# Designing a minibinder against a Jatrophihabitans Crp/Fnr regulator

The binder covers a patch of strands and loops on a Crp/Fnr family transcriptional regulator from Jatrophihabitans, where aromatic and aliphatic side chains sit alongside charged ones. All structures and outcomes here are computed, and none has been checked at the bench.

Target sequence: MPGEKSRLVSELADYATFADCSKSDITALVDAGGRFTLPAGWPLVQEGIPADACYVLTEGTALVFSQREQIAEIGAGDLVGETTLLGGGQRTATVTSSSRVAGLRVENDALKPVLDKHPKLAEAFRAVYDAHQR

Starting binder, 72 residues: DKKAERIIKRFLKKLKKYLKEKKKDFSLSSINAVFSEMDEEDQEILAEAVKAVYPDNGYEAMKSLYDAFLNQ

Modelled complex:
């Protein structure tokens, strides 16, 4: 339990996504959620279905589909589910694992207070959101 | 398949308990939270069994299974 959270903090701290975040920022993020694992071929988020959690991948790969067309592949260090969290009227894509995946899962209700108190973390989530709006 | 049926029923029972305890509605993220509590072999068996119901829509397949479970 404690070793698992410490390992997640270390892994997330090394990703480009969180480069400007302090260890305190990342610890708060990890404390708000829990580790997840999913088998290959399973959806993290699905077009047309509201997402109420965000995922940070630390292992494996996933494919991003819009209108059934594969438009991207993502992996360790990538964030899933930020579109519903941050809102903007943008289309929600389907994100389906292409291998076994693992990482951090945080429910949006738990995540929002953390982002309010941790501006660098909020900036990181916003940067991912902005990049995905293309 | 009796092993897949046991795994599905155990999952649906855990999901029902999770939703009640957390006061949450049925959702993909709740399914995935409970999915993460299973070991890898059981996850794979469950995912395959769910895809056998609706190959292209794991969420809808799980919703169908859960609704049937509640009517038992």
């Amino acid at each position: 339990m404690p070793g698992e959270k410490s390992r997640l903090v270390s892994e997330l701290a090394d990703y480009a996504t969180f480069a400007d975040c302090s260890k305190s920022d990342i610890t708060a993020l990890v404390d708000a959620g829990g580790r997840f694992t999913l088998p290959a071929g399973w959806p993290l988020v699905q077009e047309g279905i509201p997402a109420d959690a965000c995922y940070v991948l630390t292992e494996g790969t996933a494919l991003v589909f819009s209108q059934r067309e594969q438009i991207a592949e993502i992996g360790a260090g990538d964030l899933v589910g930020e579109t519903t969290l941050l809102g903007g009227g943008q289309r929600t894509a389907t994100v389906t694992s292409s291998s076994r995946v693992a990482g951090l899962r945080v429910e949006n209700d738990a995540l929002k207070p953390v982002l309010d108190k941790h501006p660098k973390l909020a900036e990181a989530f916003r940067a991912v959101y902005d990049a995905h709006q293309r | 398949d009796k092993k897949a049926e046991r795994i599905i029923k155990r999952f649906l029972k855990k999901l029902k308990k999770y939703l009640k305890e957390k006061k949450k509605d049925f959702s993909l993220s709740s399914i995935n939270a409970v999915f993460s509590e299973m070991d890898e072999e059981d996850q794979e068996i469950l995912a395959e069994a769910v895809k056998a119901v609706y190959p292209d829509n794991g969420y809808e397949a799980m919703k169908s299974l859960y609704d049937a479970f509640l009517n038992q």

Each trial modifies the reference, meaning the best design so far. Changed residues are always the binder's, and the partners they contact are the target's.

## 1. K24Y/S29Q

Loop residue Lys24 forms a salt bridge with target Glu107, while Ser29 in helix 2 hydrogen-bonds to Asp52 and, through backbone, to Arg105. In summary, the pair is a predicted setback. Tyr24 offers Glu107 only a hydrogen bond, and Gln29 bonds to Tyr55 and the Leu44 backbone instead. Giving up the charge pair and the serine's bonds may outweigh these additions.

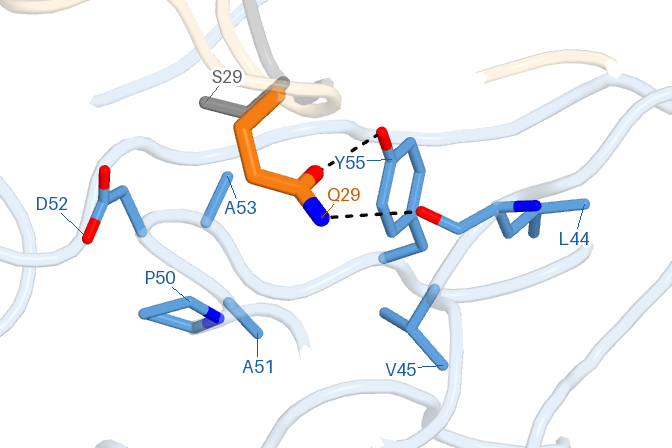
S29Q near target Leu44, Asp52 and Tyr55, with the old side chain gray, the new one orange and target residues blue. The close-ups each come from a single predicted structure, whose polar contacts are dashed; the text counts only contacts that most of the models share.

## 2. F35Y/S36T/E44G

In helix 2, Phe35 rests against target Leu38, Pro39 and Trp42, and Ser36 meets Phe36 and the Thr37 backbone. Glu44 in helix 3 pairs with Arg100. The changed binder is predicted to bind much less readily. Tyr35 and Thr36 keep their partners, but the salt bridge goes and binder Glu40 loses some contact with Arg100. Glycine may also destabilize the helix.

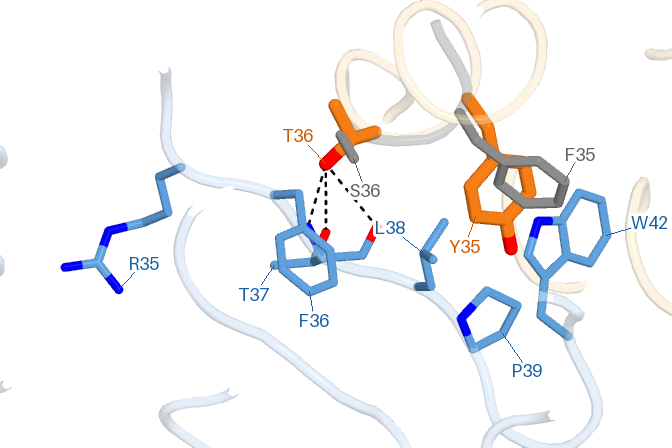
F35Y and S36T beside target Phe36, Thr37, Leu38, Pro39 and Trp42.

## 3. L28I/A33L/E40T

In helix 2, Leu28 lies on target Pro43, Leu44 and Val45, and Ala33 grazes Arg105. Glu40 in helix 3 forms a salt bridge with Arg100. The computed binding call is a large loss. Ile28 trades Pro43 for Gln46, Leu33 leans on Arg105, and Thr40 touches Arg100 without polar bonds. That could contribute, as could adding beta-branched residues, which suit helices poorly.

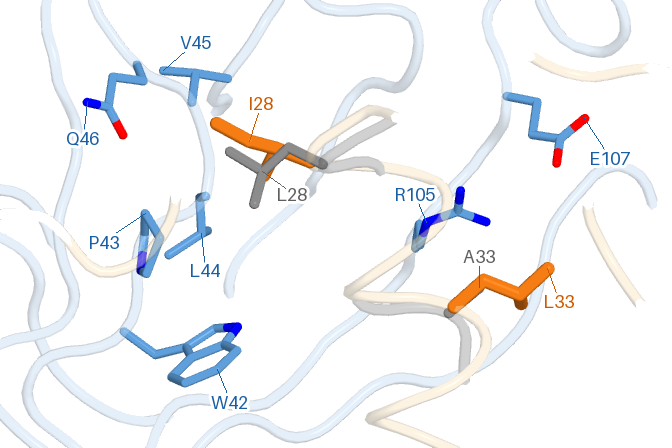
L28I and A33L with target Pro43 through Gln46 and Arg105.

## 4. I31M/E44A/D56Q

Ile31 in helix 2 just brushes target Trp42, Glu44 pairs with Arg100, and loop residue Asp56 skims Arg68. I'd call this a heavy loser for predicted binding. Met31 settles against Trp42, but Ala44 and Gln56 make no lasting contact, and binder Glu40 and Gln43 lose hydrogen bonds to Arg100. A thinner network around that arginine is one possible cause.

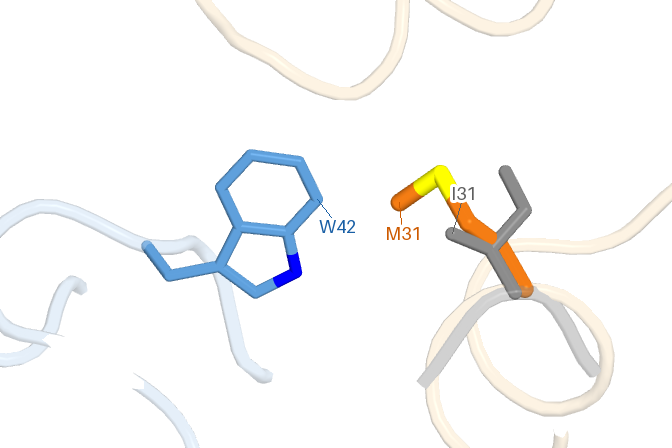
I31M next to target Trp42.

## 5. S30N/E40D/A47L

Ser30 in helix 2 hardly reaches target Arg105, Glu40 pairs with Arg100, and Ala47 in helix 3 only grazes Pro39 and Trp42. The result is a predicted improvement, and this becomes the reference.

Asn30 stays peripheral, Asp40 keeps the salt bridge, and Leu47 fills in against Pro39 and Trp42. Covering those nonpolar rings is the likeliest benefit, though no change is tested alone. Binder Glu44 loses its salt bridge to Arg100 here, so that pairing appears dispensable.

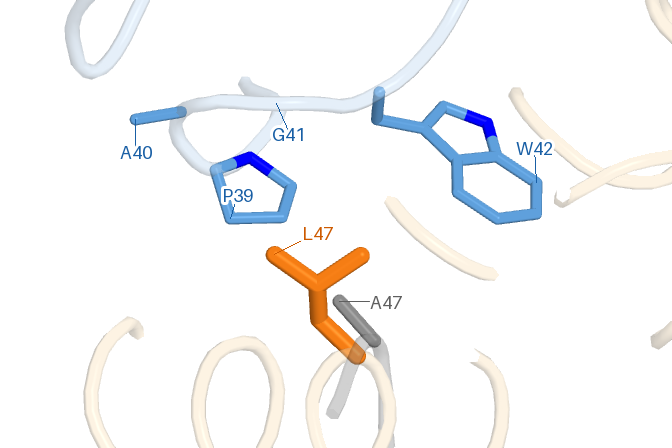
A47L beside target Pro39, Ala40, Gly41 and Trp42.

## 6. N32H/A33P

Asn32 in helix 2 hydrogen-bonds to target Trp42, Tyr55 and the Pro43 backbone, while Ala33 sits at the edge of Arg105. This version is expected to bind far less readily. His32 retains those bonds and Pro33 touches Arg105, so the contacts don't explain the drop. Proline lacks the backbone NH a helix needs, which makes it a suspect, though histidine's bulk may also matter.

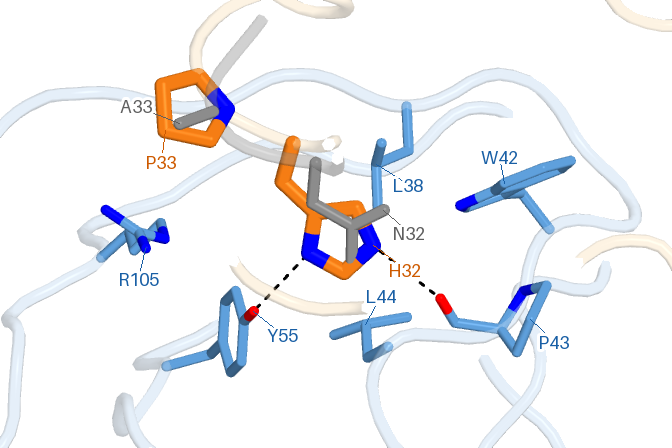
N32H and A33P near target Trp42, Pro43, Tyr55 and Arg105.

## 7. F35T/G58V

Phe35 covers target Leu38, Pro39 and Trp42, whereas Gly58 in helix 4 makes only glancing contact with Trp42. The predicted binding call is a gain, and both changes join the reference.

Thr35 still meets Leu38 and Trp42, and Val58 adds nonpolar surface against Trp42 and Pro43. Binder Leu46 now reaches Trp42 as Leu28 and Val50 leave it. The smaller residue at 35 and the larger one at 58 may together seat the tryptophan better.

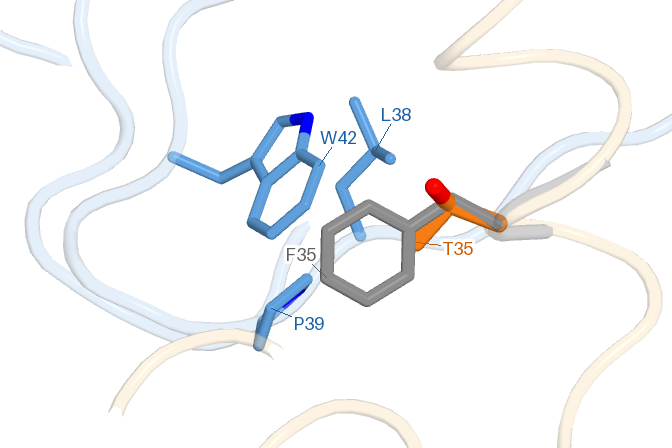
F35T with target Leu38, Pro39 and Trp42.

## 8. S29R/N57D/V58R

Ser29 sits against target Asp52, loop residue Asn57 hydrogen-bonds to Gln46, and Val58 touches Trp42 and Pro43. I'd call the trio a loser for modelled binding. Asp57 keeps its bond. Arg29 pairs with Glu107 but approaches the like-charged Arg105, and binder Tyr18 loses its bond to Glu107. Arg58 reaches the Gly41 backbone but leaves Trp42. Repulsion and lost nonpolar contact are both plausible costs.

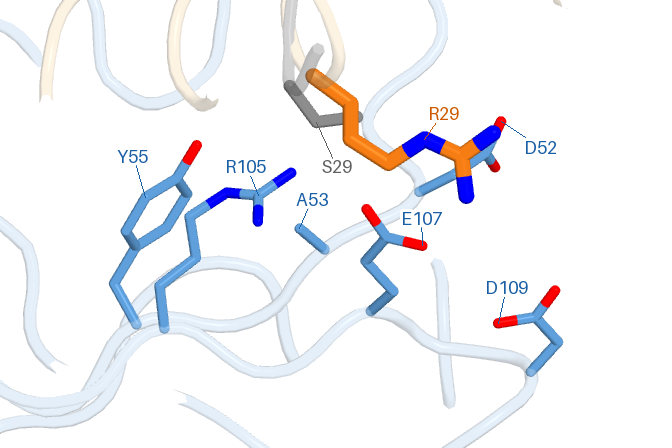
S29R among target Asp52, Arg105 and Glu107.

## 9. D40W/Q43D/L47F

All three sit in helix 3. Asp40 pairs with target Arg100, Gln43 hydrogen-bonds to Thr37, and Leu47 spans Pro39, Gly41 and Trp42. Overall, the set is a predicted setback. Trp40 lies against Thr37 and Arg100, while binder Asp43 and Glu44 form salt bridges to the arginine. These apparently fail to repay the loss of the Thr37 bonds, position 47's contact with Pro39, and binder Tyr18's bond to Glu107.

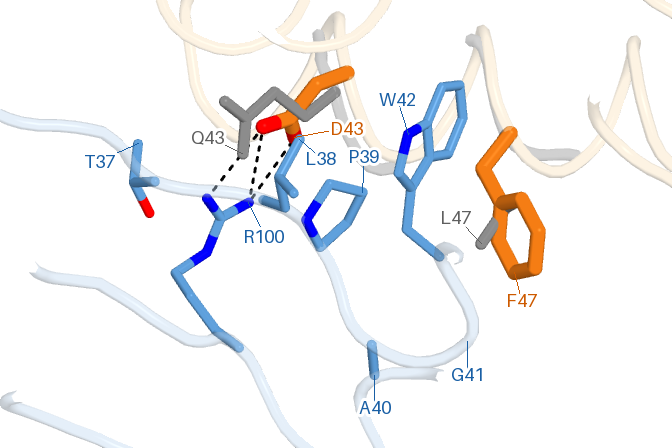
L47F and Q43D near target Thr37, Pro39, Trp42 and Arg100.

## 10. T35V/M62V

Thr35 contacts target Leu38 and Trp42, and Met62 in helix 4 scarcely reaches Trp42. The binder is predicted to bind about as before, so the reference stands. Val35 keeps the same partners and Val62 adds contact with Trp42. Valine and threonine have similar shapes, which suggests the hydroxyl at 35 is not essential.

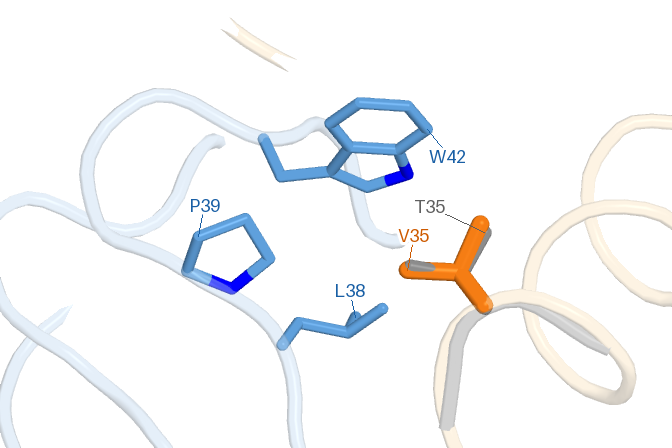
T35V against target Leu38 and Trp42.

## 11. L47W/N57S

Leu47 lies across target Pro39, Gly41 and Trp42, and Asn57 bonds to Gln46. The computed call on binding is a loss. Ser57 preserves its bond, while Trp47 gains one to the Ala40 backbone but gives up Pro39. Phenylalanine also lost Pro39, hinting that leucine fits this spot better than a flat ring.

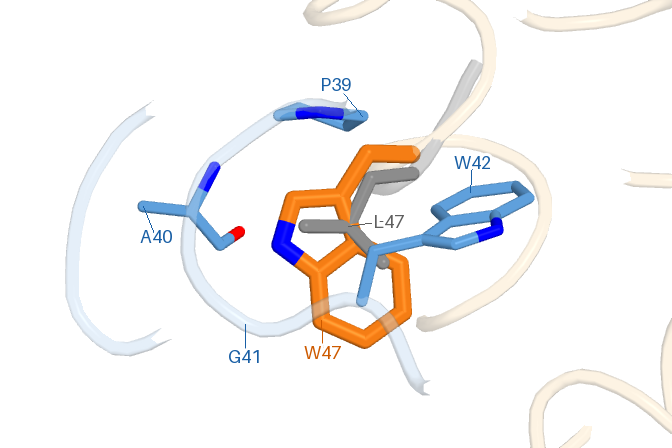
L47W alongside target Pro39 through Trp42.

## 12. L46Y/K51N

In helix 3, Leu46 touches target Trp42 and Lys51 only skims Gly41. I'd expect this pair to be a big loser for binding. Tyr46 still meets Trp42 and Asn51 has no stable partner, so the contacts say little about why. Tyrosine might crowd the binder's own helices, and asparagine favors helices less than lysine does.

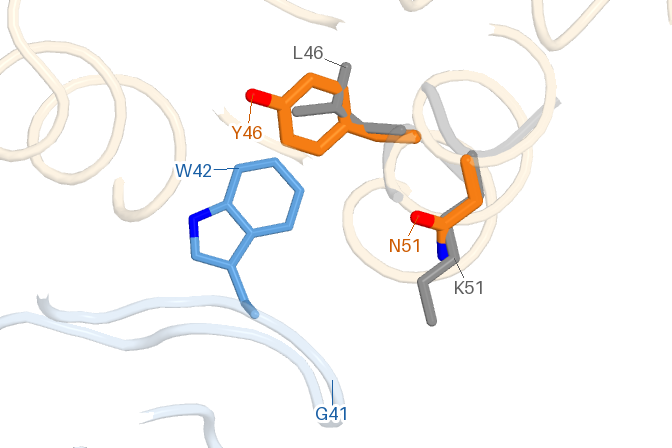
L46Y and K51N near target Gly41 and Trp42.

## 13. N32M/S36Y

Asn32 bonds to target Trp42, Tyr55 and the Pro43 backbone, and Ser36 to the Thr37 backbone. Together the changes are a major predicted setback. Met32 and Tyr36 lie against the target but make none of those bonds, and binder Thr35 loses Leu38 and Trp42. Some bonds appear elsewhere, but bulk here probably covers polar groups without satisfying them.

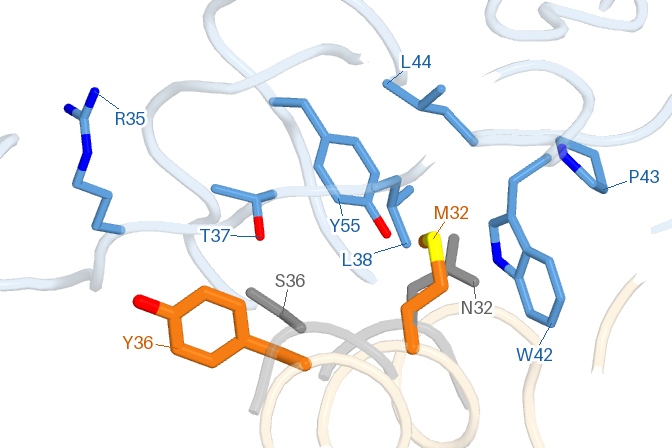
N32M and S36Y with target Arg35, Thr37, Trp42 and Tyr55.

## 14. N30E/I31M/Q43Y

Asn30 hovers near target Arg105 and Glu107, Ile31 brushes Trp42, and Gln43 bonds to Thr37. This binder is modelled as binding less readily. Met31 reaches Trp42 and Tyr43 keeps the Thr37 bonds, but Glu30 brings negative charge close to Glu107. That repulsion may be the cost, along with binder Tyr18 losing Glu107 and Leu47 losing Pro39.

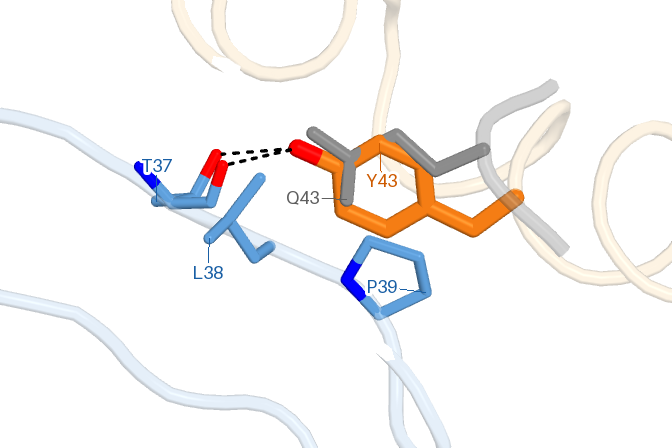
Q43Y beside target Thr37, Leu38 and Pro39.

## 15. A33E/D40Q

Ala33 makes slight contact with target Arg105, and Asp40 pairs with Arg100. The predicted binding call is essentially no change, and neither is carried forward. Glu33 forms a salt bridge with Arg105, while Gln40 touches Arg100 without one, and binder Leu47 slips off Pro39. The new charge pair may offset these losses, or they may all matter little.

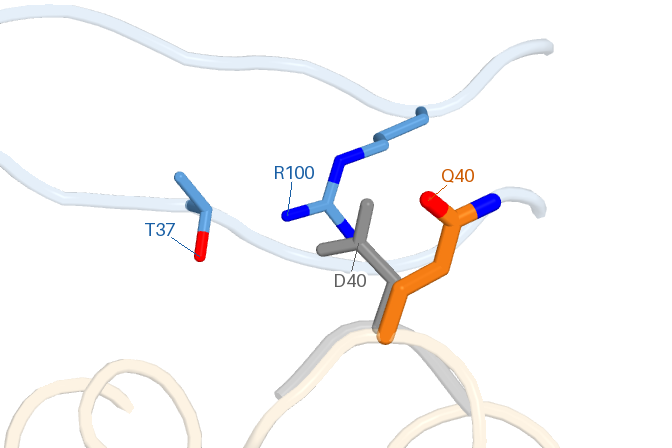
D40Q near target Thr37 and Arg100.

## 16. N30R/E44D/V58L

Asn30 borders target Arg105 and Glu107, Glu44 now just grazes Pro39, and Val58 rests on Trp42 and Pro43. I'd call this neutral for predicted binding, so the reference stays. Arg30 pairs with Asp52 and Glu107 but nears Arg105, Asp44 pairs with Arg100, and Leu58 keeps valine's partners. Repulsion and the cost of stripping water from charges may cancel the extra salt bridges.

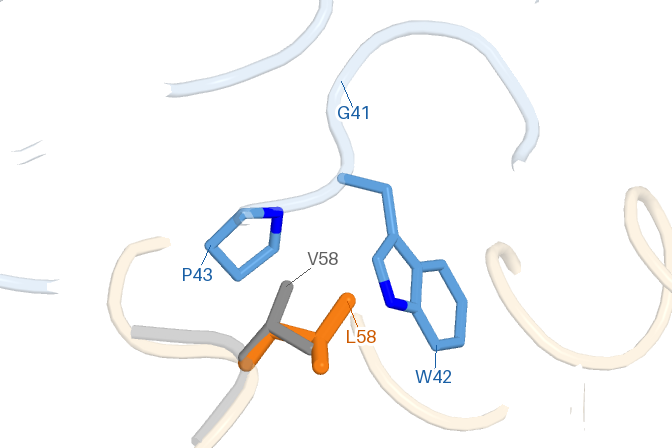
V58L with target Gly41, Trp42 and Pro43.

## What the predictions favor for this target

The best design comes from trial 7 and carries S30N/F35T/E40D/A47L/G58V. It is predicted to bind far better than the start, with a confidently modelled interface.

Final binder: DKKAERIIKRFLKKLKKYLKEKKKDFSLSNINAVTSEMDDEDQEILLEAVKAVYPDNVYEAMKSLYDAFLNQ

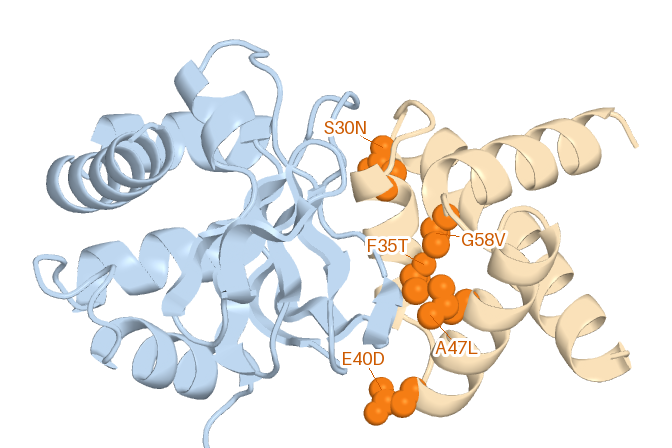
The final complex, with the target pale blue, the binder pale orange and side chains that differ from the start as orange spheres.

The predictions favor moderately sized aliphatic side chains around target Pro39, Trp42 and Pro43: leucine at binder positions 28, 46 and 47, and valine or leucine at 58. Compact threonine or valine suits position 35.

They also favor keeping the binder's polar anchors: Asn32 for target Trp42, Tyr55 and the Pro43 backbone, Ser36 and Gln43 for Thr37, and Tyr18 and Lys24 for Glu107. Small Ser29 suits the spot by Asp52 and Arg105. Asp40 pairs with Arg100, although glutamine is tolerated there alongside Glu33, and extra salt bridges bring no clear benefit.

Since every trial combines changes, the cautions are inferences. The predictions argue against aromatics at binder positions 46 and 47, bulk at 29, 32 and 36, proline or glycine substitutions within the interface helices, and an acid at 30 facing target Glu107.